# Side-chain substitutions in a minibinder against a Streptomyces acyl carrier protein

The target was a Streptomyces acyl carrier protein, or possibly one domain of it. The binding site was a mostly helical surface mixing charged and nonpolar residues, and the starting design was a 93-residue minibinder. All structures and binding outcomes described here were predicted computationally, not measured.

Target sequence: MHLEDLTAVLRECAGESESAGLTTAALDVSFADLGYDSVAVLETTARIERDHGVVLDEEAVSEAETLGQYLALVNEALADGTRAA

Starting design: SNREGRALFLVFVDAAKKGTMTFDVFARKARENGVDLSDKQHRKIFDMLAKSKSFNRTLDQIVAEGNLSDEEIAERFPDLIELLMKVIRKLRQ

Backbone model:
Amino acid sequence: MHLEDLTAVLRECAGESESAGLTTAALDVSFADLGYDSVAVLETTARIERDHGVVLDEEAVSEAETLGQYLALVNEALADGTRAA
Amino acid sequence: SNREGRALFLVFVDAAKKGTMTFDVFARKARENGVDLSDKQHRKIFDMLAKSKSFNRTLDQIVAEGNLSDEEIAERFPDLIELLMKVIRKLRQ
């Protein structure tokens, strides 16, 4: 999953960003700076888990402040699922 | 089954439509719809949802649209219902 894929899911689940716009988002931008709260992040997590058949660590998700930190969690889960298959 | 998450979400939607969004209304209606949580557990869910700007934006959109059935509302937001199921499971651990 790349940054553009994440921003598309965020837009679909939680709507358009209030601050910088998702099209200009970078890996070091926080969810808070984009106007996304914990419910938005959790809804996005549920969507990714459903679409890809993975489970993200809830505590790690809660600690991820930036899009890059979150993407790392997603890509780790996707890699583990592929490796376990 | 996502029944309990669906029930919590729809109780909140109905309260938003009626302008009666209080903890006591939320907890009572959730129990009437078969959600089996303690008052402390209901409080945690209520506080999380009531203070969330993204969740309140979703409620505002549903209310503004006006003529959606409960089934149509639930079908639009499956991931929100699933996050509520995860919160319920976590609180029960």

On the target, nonpolar V39, A40, L42 and A46 lay among acidic E18, D37, E43 and E49 and basic R47 and R50. The binder's helix 3, the following loop and helix 4 met the region around target D37 and V39, while its helix 6 ran along the stretch from target L42 to R50. Each candidate was made from, and compared with, the best design so far.

1. E82G, in binder helix 6, left predicted affinity about the same. The glutamate had rested against target A46, whereas glycine made no lasting contact, suggesting that the glutamate contributed little overall. The starting design was retained.

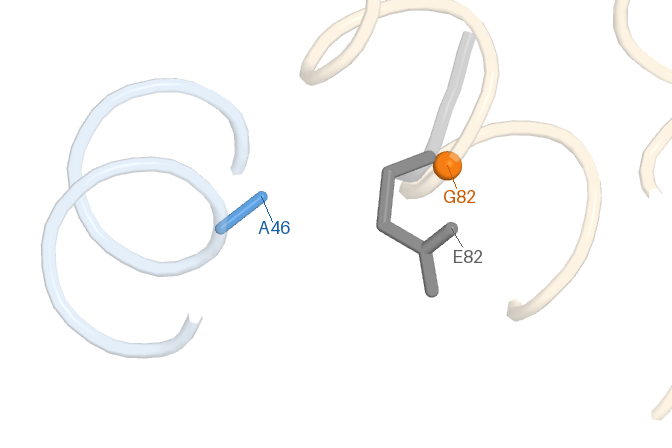
E82G near target A46, with the old side chain in gray, the new residue in orange and the target in blue. Throughout, dashed lines are the polar contacts of just the one model drawn; only those that persist from model to model count as bonds in the text.

2. D79W, also in helix 6, ranked worse. Tryptophan preserved the packing against target A46 and R47 and added a hydrogen bond to E43, but gave up the aspartate's salt bridge with R50. Binder E82 paired with that arginine instead, apparently without compensating, and two hydrogen bonds to target D37 were lost.

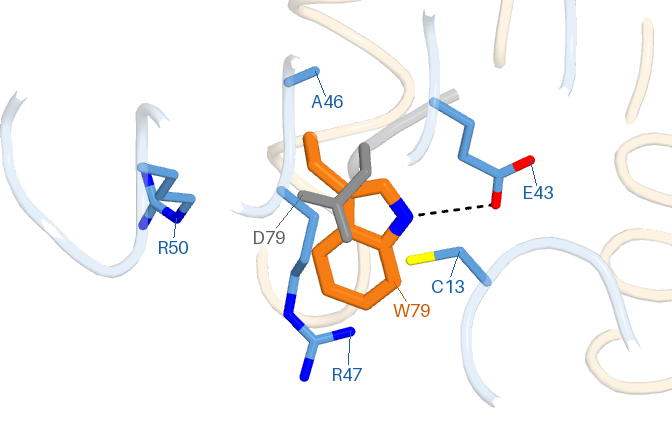
D79W with target C13, E43, A46, R47 and R50.

3. With K86Y in helix 6, the modelled interaction became much weaker. The lysine's salt bridge with target E49 gave way to a hydrogen bond and packing against A46 and E49. The binder also shifted, and its D79 lost contact with target A46, R47 and R50. Losing both charge pairs probably outweighed the new contacts, including those of binder K90.

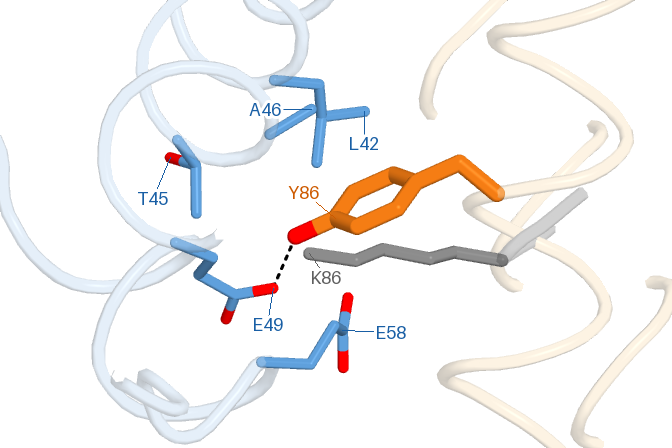
K86Y with target L42, T45, A46, E49 and E58.

4. L83R, in helix 6, sharply decreased predicted affinity. Leucine had lain against target L42 and E43; with arginine, the binder could not be placed reliably. A long, charged side chain may fit poorly on this partly nonpolar patch, despite the nearby acid.

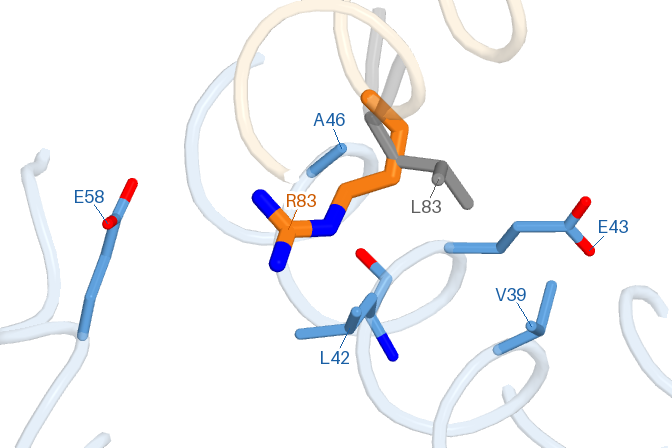
L83R among target V39, L42, E43 and A46.

5. K51P, in the binder loop between helices 3 and 4, ranked better. Neither residue made a persistent target contact. Nearby, binder L49 gained packing against target V39, and binder S54 lost a hydrogen bond to target D37. Proline restricts the backbone and may have steadied the loop. This candidate became the best design so far.

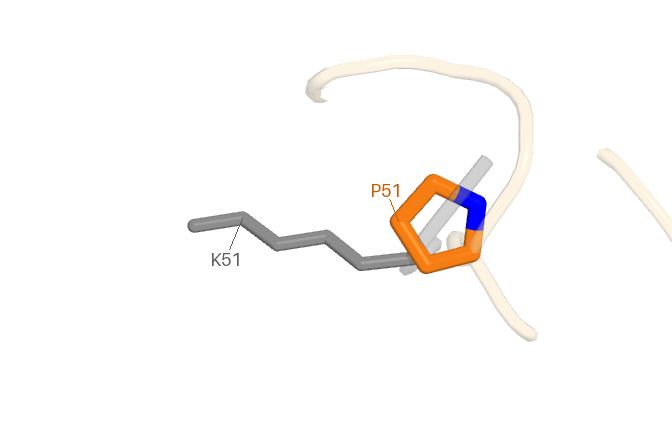
K51P, with no target residue close enough to show.

6. L80M, in helix 6, was computed to be unfavorable. Methionine kept the leucine's contact with target E43 and also reached V39, while binder S54 gained hydrogen bonds to target D37 and A40. These added contacts do not explain the decline.

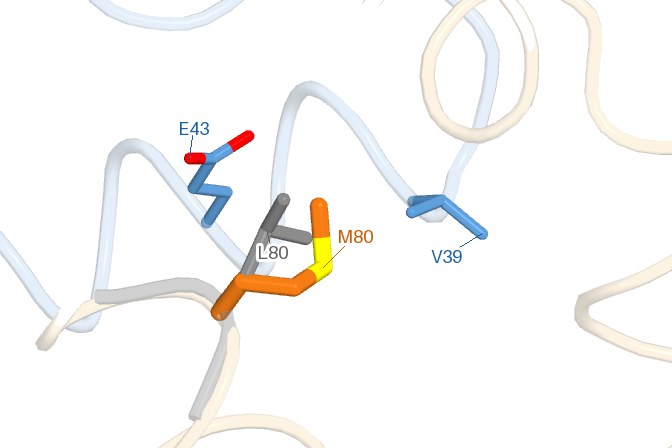
L80M beside target V39 and E43.

7. L83A made little difference to the ranking and was not carried forward. Alanine still touched target L42 but no longer reached E43, and binder S54 gained hydrogen bonds to target D37 and A40. A small nonpolar residue therefore seemed sufficient where arginine had been poorly tolerated.

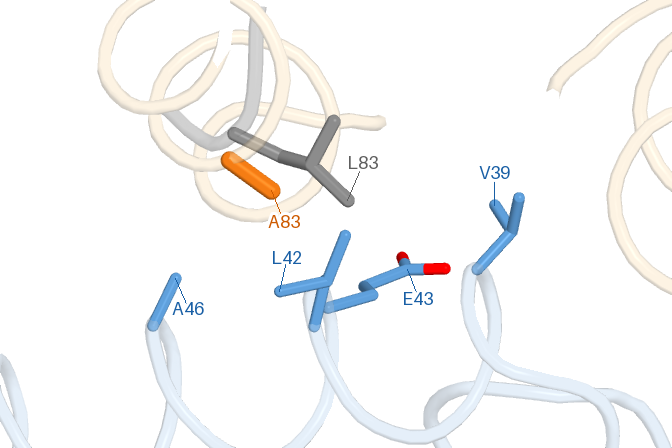
L83A with target V39, L42, E43 and A46.

8. Predicted affinity fell steeply with K86V. The short, uncharged valine lost the salt bridge to target E49 and only grazed E58. Together with the tyrosine result, this suggested that the position needed lysine's reach and positive charge.

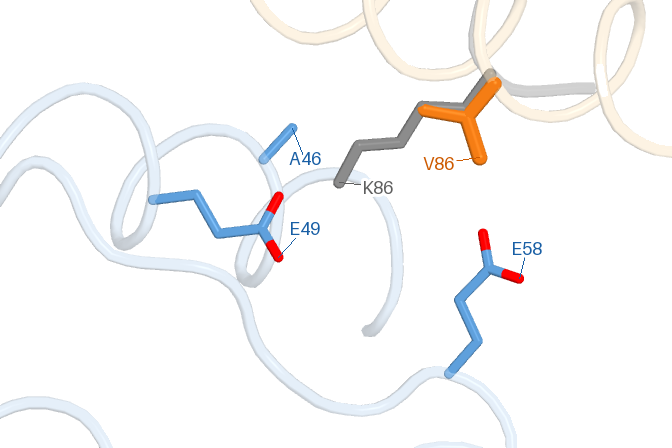
K86V with target A46, E49 and E58.

9. S54A, in binder helix 4, weakened the modelled interaction. Packing against target A40 remained, but the backbone hydrogen bond to target D37 disappeared. Alanine has the same backbone groups as serine, so the missing hydroxyl may have mattered by shaping the local polar contacts.

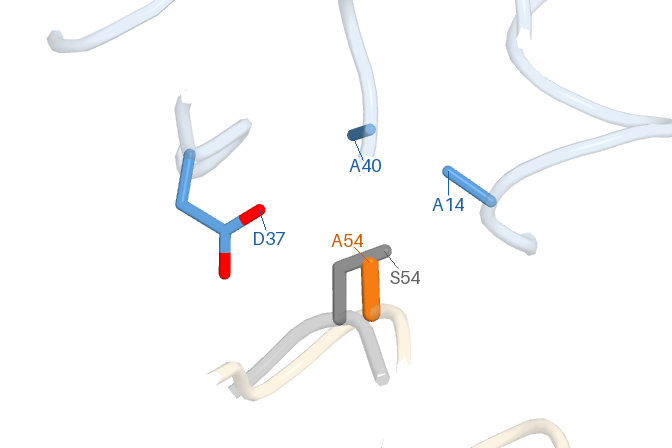
S54A near target A14, D37 and A40.

10. R57V, in helix 4, ranked far worse. Arginine had formed a hydrogen bond with the backbone of target A14, whereas valine had no stable contact, probably because it was too short to span the gap. New hydrogen bonds from binder S54 to target D37 and A40 did not make up the difference.

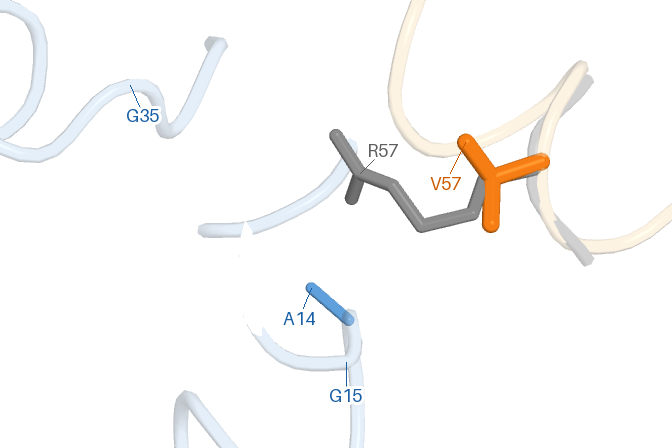
R57V with target A14, G15 and G35.

11. D79V was computed to be strongly unfavorable. Valine still lay against target A46 and R47 but could not form the salt bridge with R50. As with tryptophan, binder E82 took over that pairing, which appeared to be a poor replacement for the aspartate's.

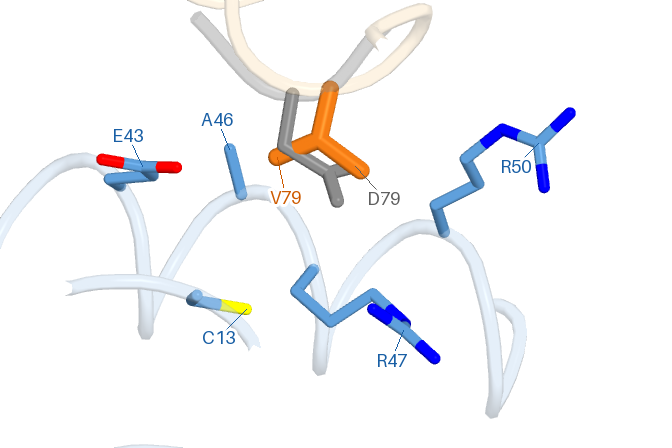
D79V with target E43, A46, R47 and R50.

12. D79E greatly decreased predicted affinity. Glutamate retained the packing and the salt bridge with target R50 and added another with R47, while binder E82 lost contact with target A46. The contacts do not readily account for so large a drop; the position may need aspartate's shorter length as well as its charge.

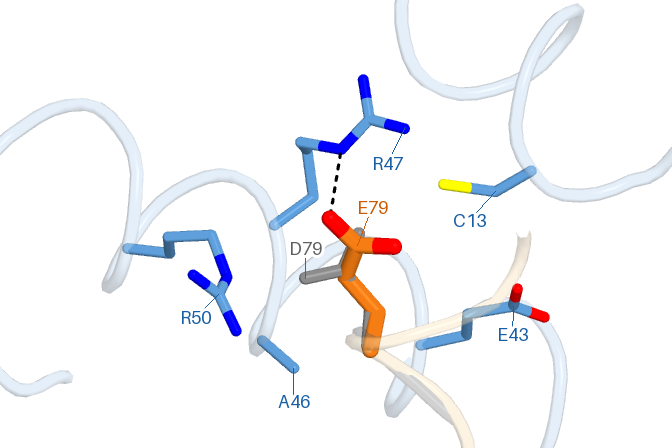
D79E beside target E43, A46, R47 and R50.

13. The modelled interaction was essentially unchanged by L49M in binder helix 3. Both leucine and methionine packed against target V39, consistent with a contact that accepted either hydrophobic side chain. Leucine was kept.

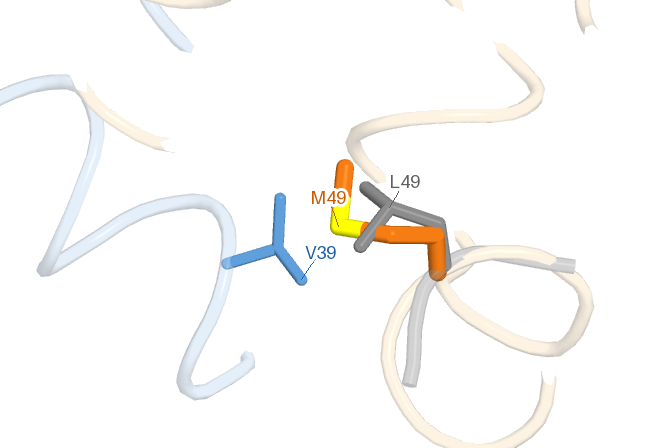
L49M next to target V39.

14. E82V increased predicted affinity. Valine contacted target A46 as glutamate had, and its compact, nonpolar side chain was plausibly a better match for that methyl group. Elsewhere, binder R57 exchanged its hydrogen bond with target A14 for packing. The candidate, carrying K51P and E82V, became the best design so far.

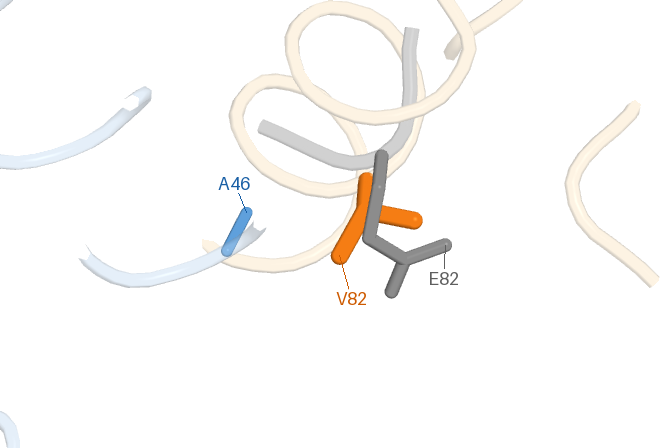
E82V next to target A46.

15. L83H ranked far worse. Leucine had been nestled among target V39, L42 and E43, but histidine left the binder's placement uncertain. As with arginine, a bulky polar group seemed ill suited to this patch.

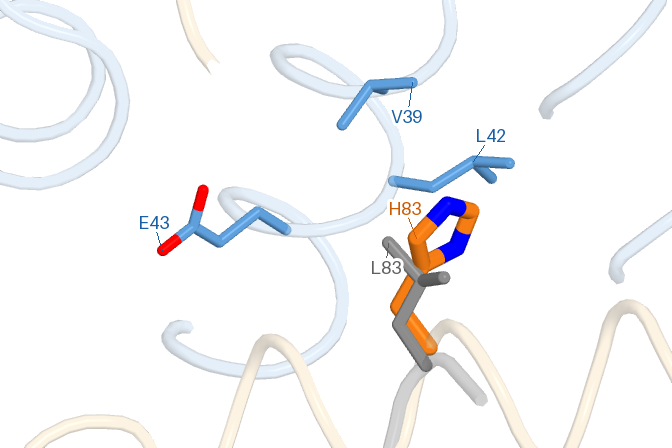
L83H with target V39, L42 and E43.

16. The modelled interaction became weaker with S54M. At this stage serine touched only target A40; methionine also reached Y36 and D37 and restored the backbone hydrogen bond to D37. Binder R57 gained polar contacts too. The added contacts leave the result unexplained, although a larger hydrophobic group may be unwelcome beside the target's aspartate.

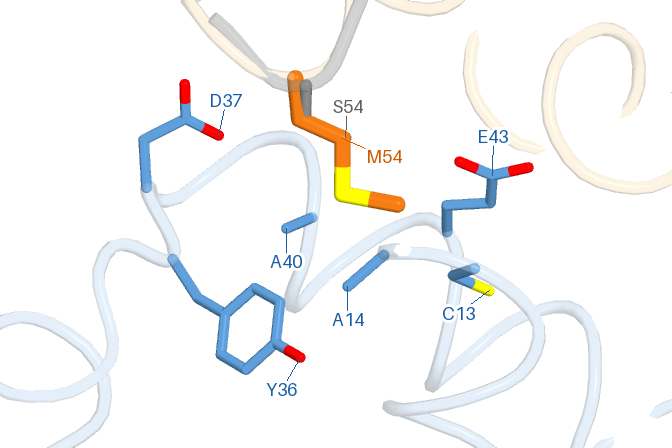
S54M with target A14, Y36, D37 and A40.

17. S54L caused a large decrease in predicted affinity. Leucine extended beyond the serine's contact with target A40 to C13, A14 and E43, and binder R57 no longer packed against target A14. The branched, nonpolar side chain may have crowded a space better suited to a small polar one.

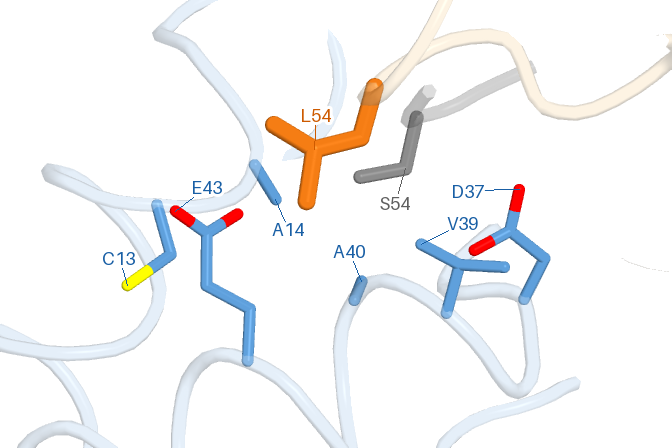
S54L among target C13, A14, A40 and E43.

18. D79Y made the modelled interaction much weaker. Tyrosine lay against target R47 and R50 and hydrogen-bonded to target D51, but the aspartate's R50 salt bridge and A46 contact were gone. Binder K90 gained a salt bridge with target E58, while binder R57 and L83 each lost some packing. The result again pointed to a need for a short acidic residue.

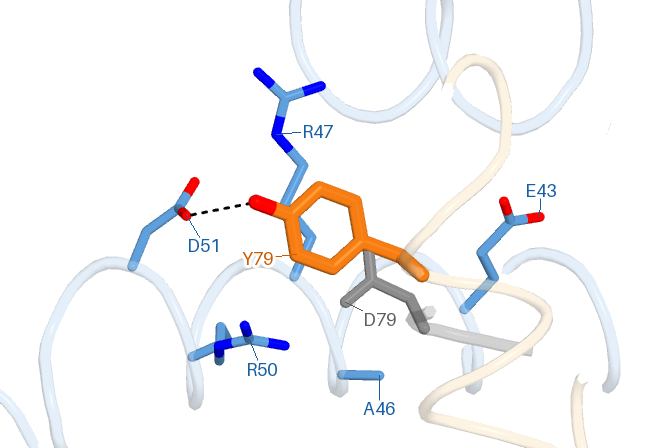
D79Y with target A46, R47, R50 and D51.

19. S54N ranked about level with the best design so far and was not adopted. Asparagine kept the contact with target A40 and added packing and hydrogen bonds at D37. Its tolerance, unlike that of alanine, methionine or leucine, suggested a preference for compact polar side chains here.

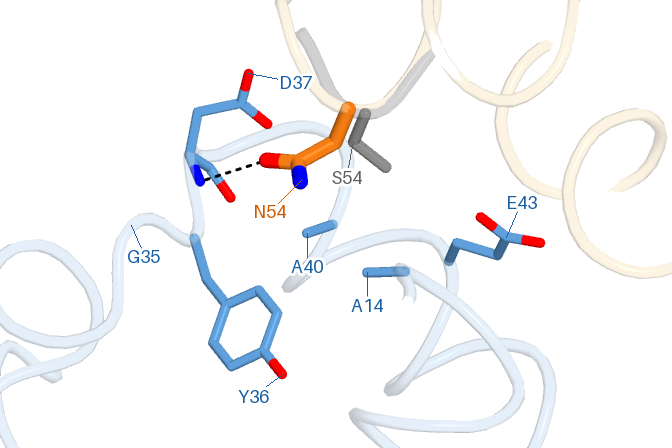
S54N near target G35, Y36, D37 and A40.

The best design overall was candidate 14, which combined K51P and E82V. It ranked far better than the starting design, and its interface was predicted with confidence.

Final design: SNREGRALFLVFVDAAKKGTMTFDVFARKARENGVDLSDKQHRKIFDMLAPSKSFNRTLDQIVAEGNLSDEEIAERFPDLIVLLMKVIRKLRQ

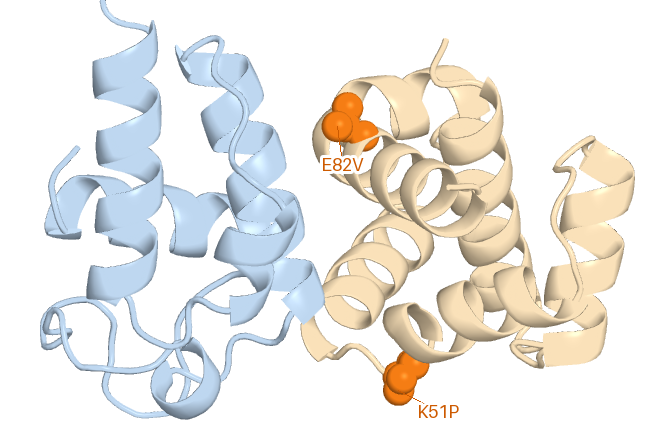
The final complex, with the target in pale blue, the binder in pale orange and the side chains changed from the start as orange spheres.

For this target, the predictions favor a helix 6 with nonpolar contacts flanked by charge pairs. Binder position 79 calls for aspartate facing target R50, and position 86 for lysine facing target E49. Between them, the preferred binder residues are leucine at 80 against target E43, valine at 82 against target A46, and leucine or alanine at 83 against target L42.

On the other side of the interface, the predictions favor a binder with leucine or methionine at 49 against target V39, proline in the loop at 51, serine or asparagine at 54 near target D37 and A40, and arginine at 57 reaching target A14. Binder S52, K53 and K90 also made polar contacts in the final model, but were never varied. The substitutions to avoid, by these predictions, are bulky polar residues at 83, nonpolar residues at 54, uncharged replacements at 57 or 86, and departures from aspartate at 79, even to glutamate. Additional contacts alone were a poor guide to predicted affinity.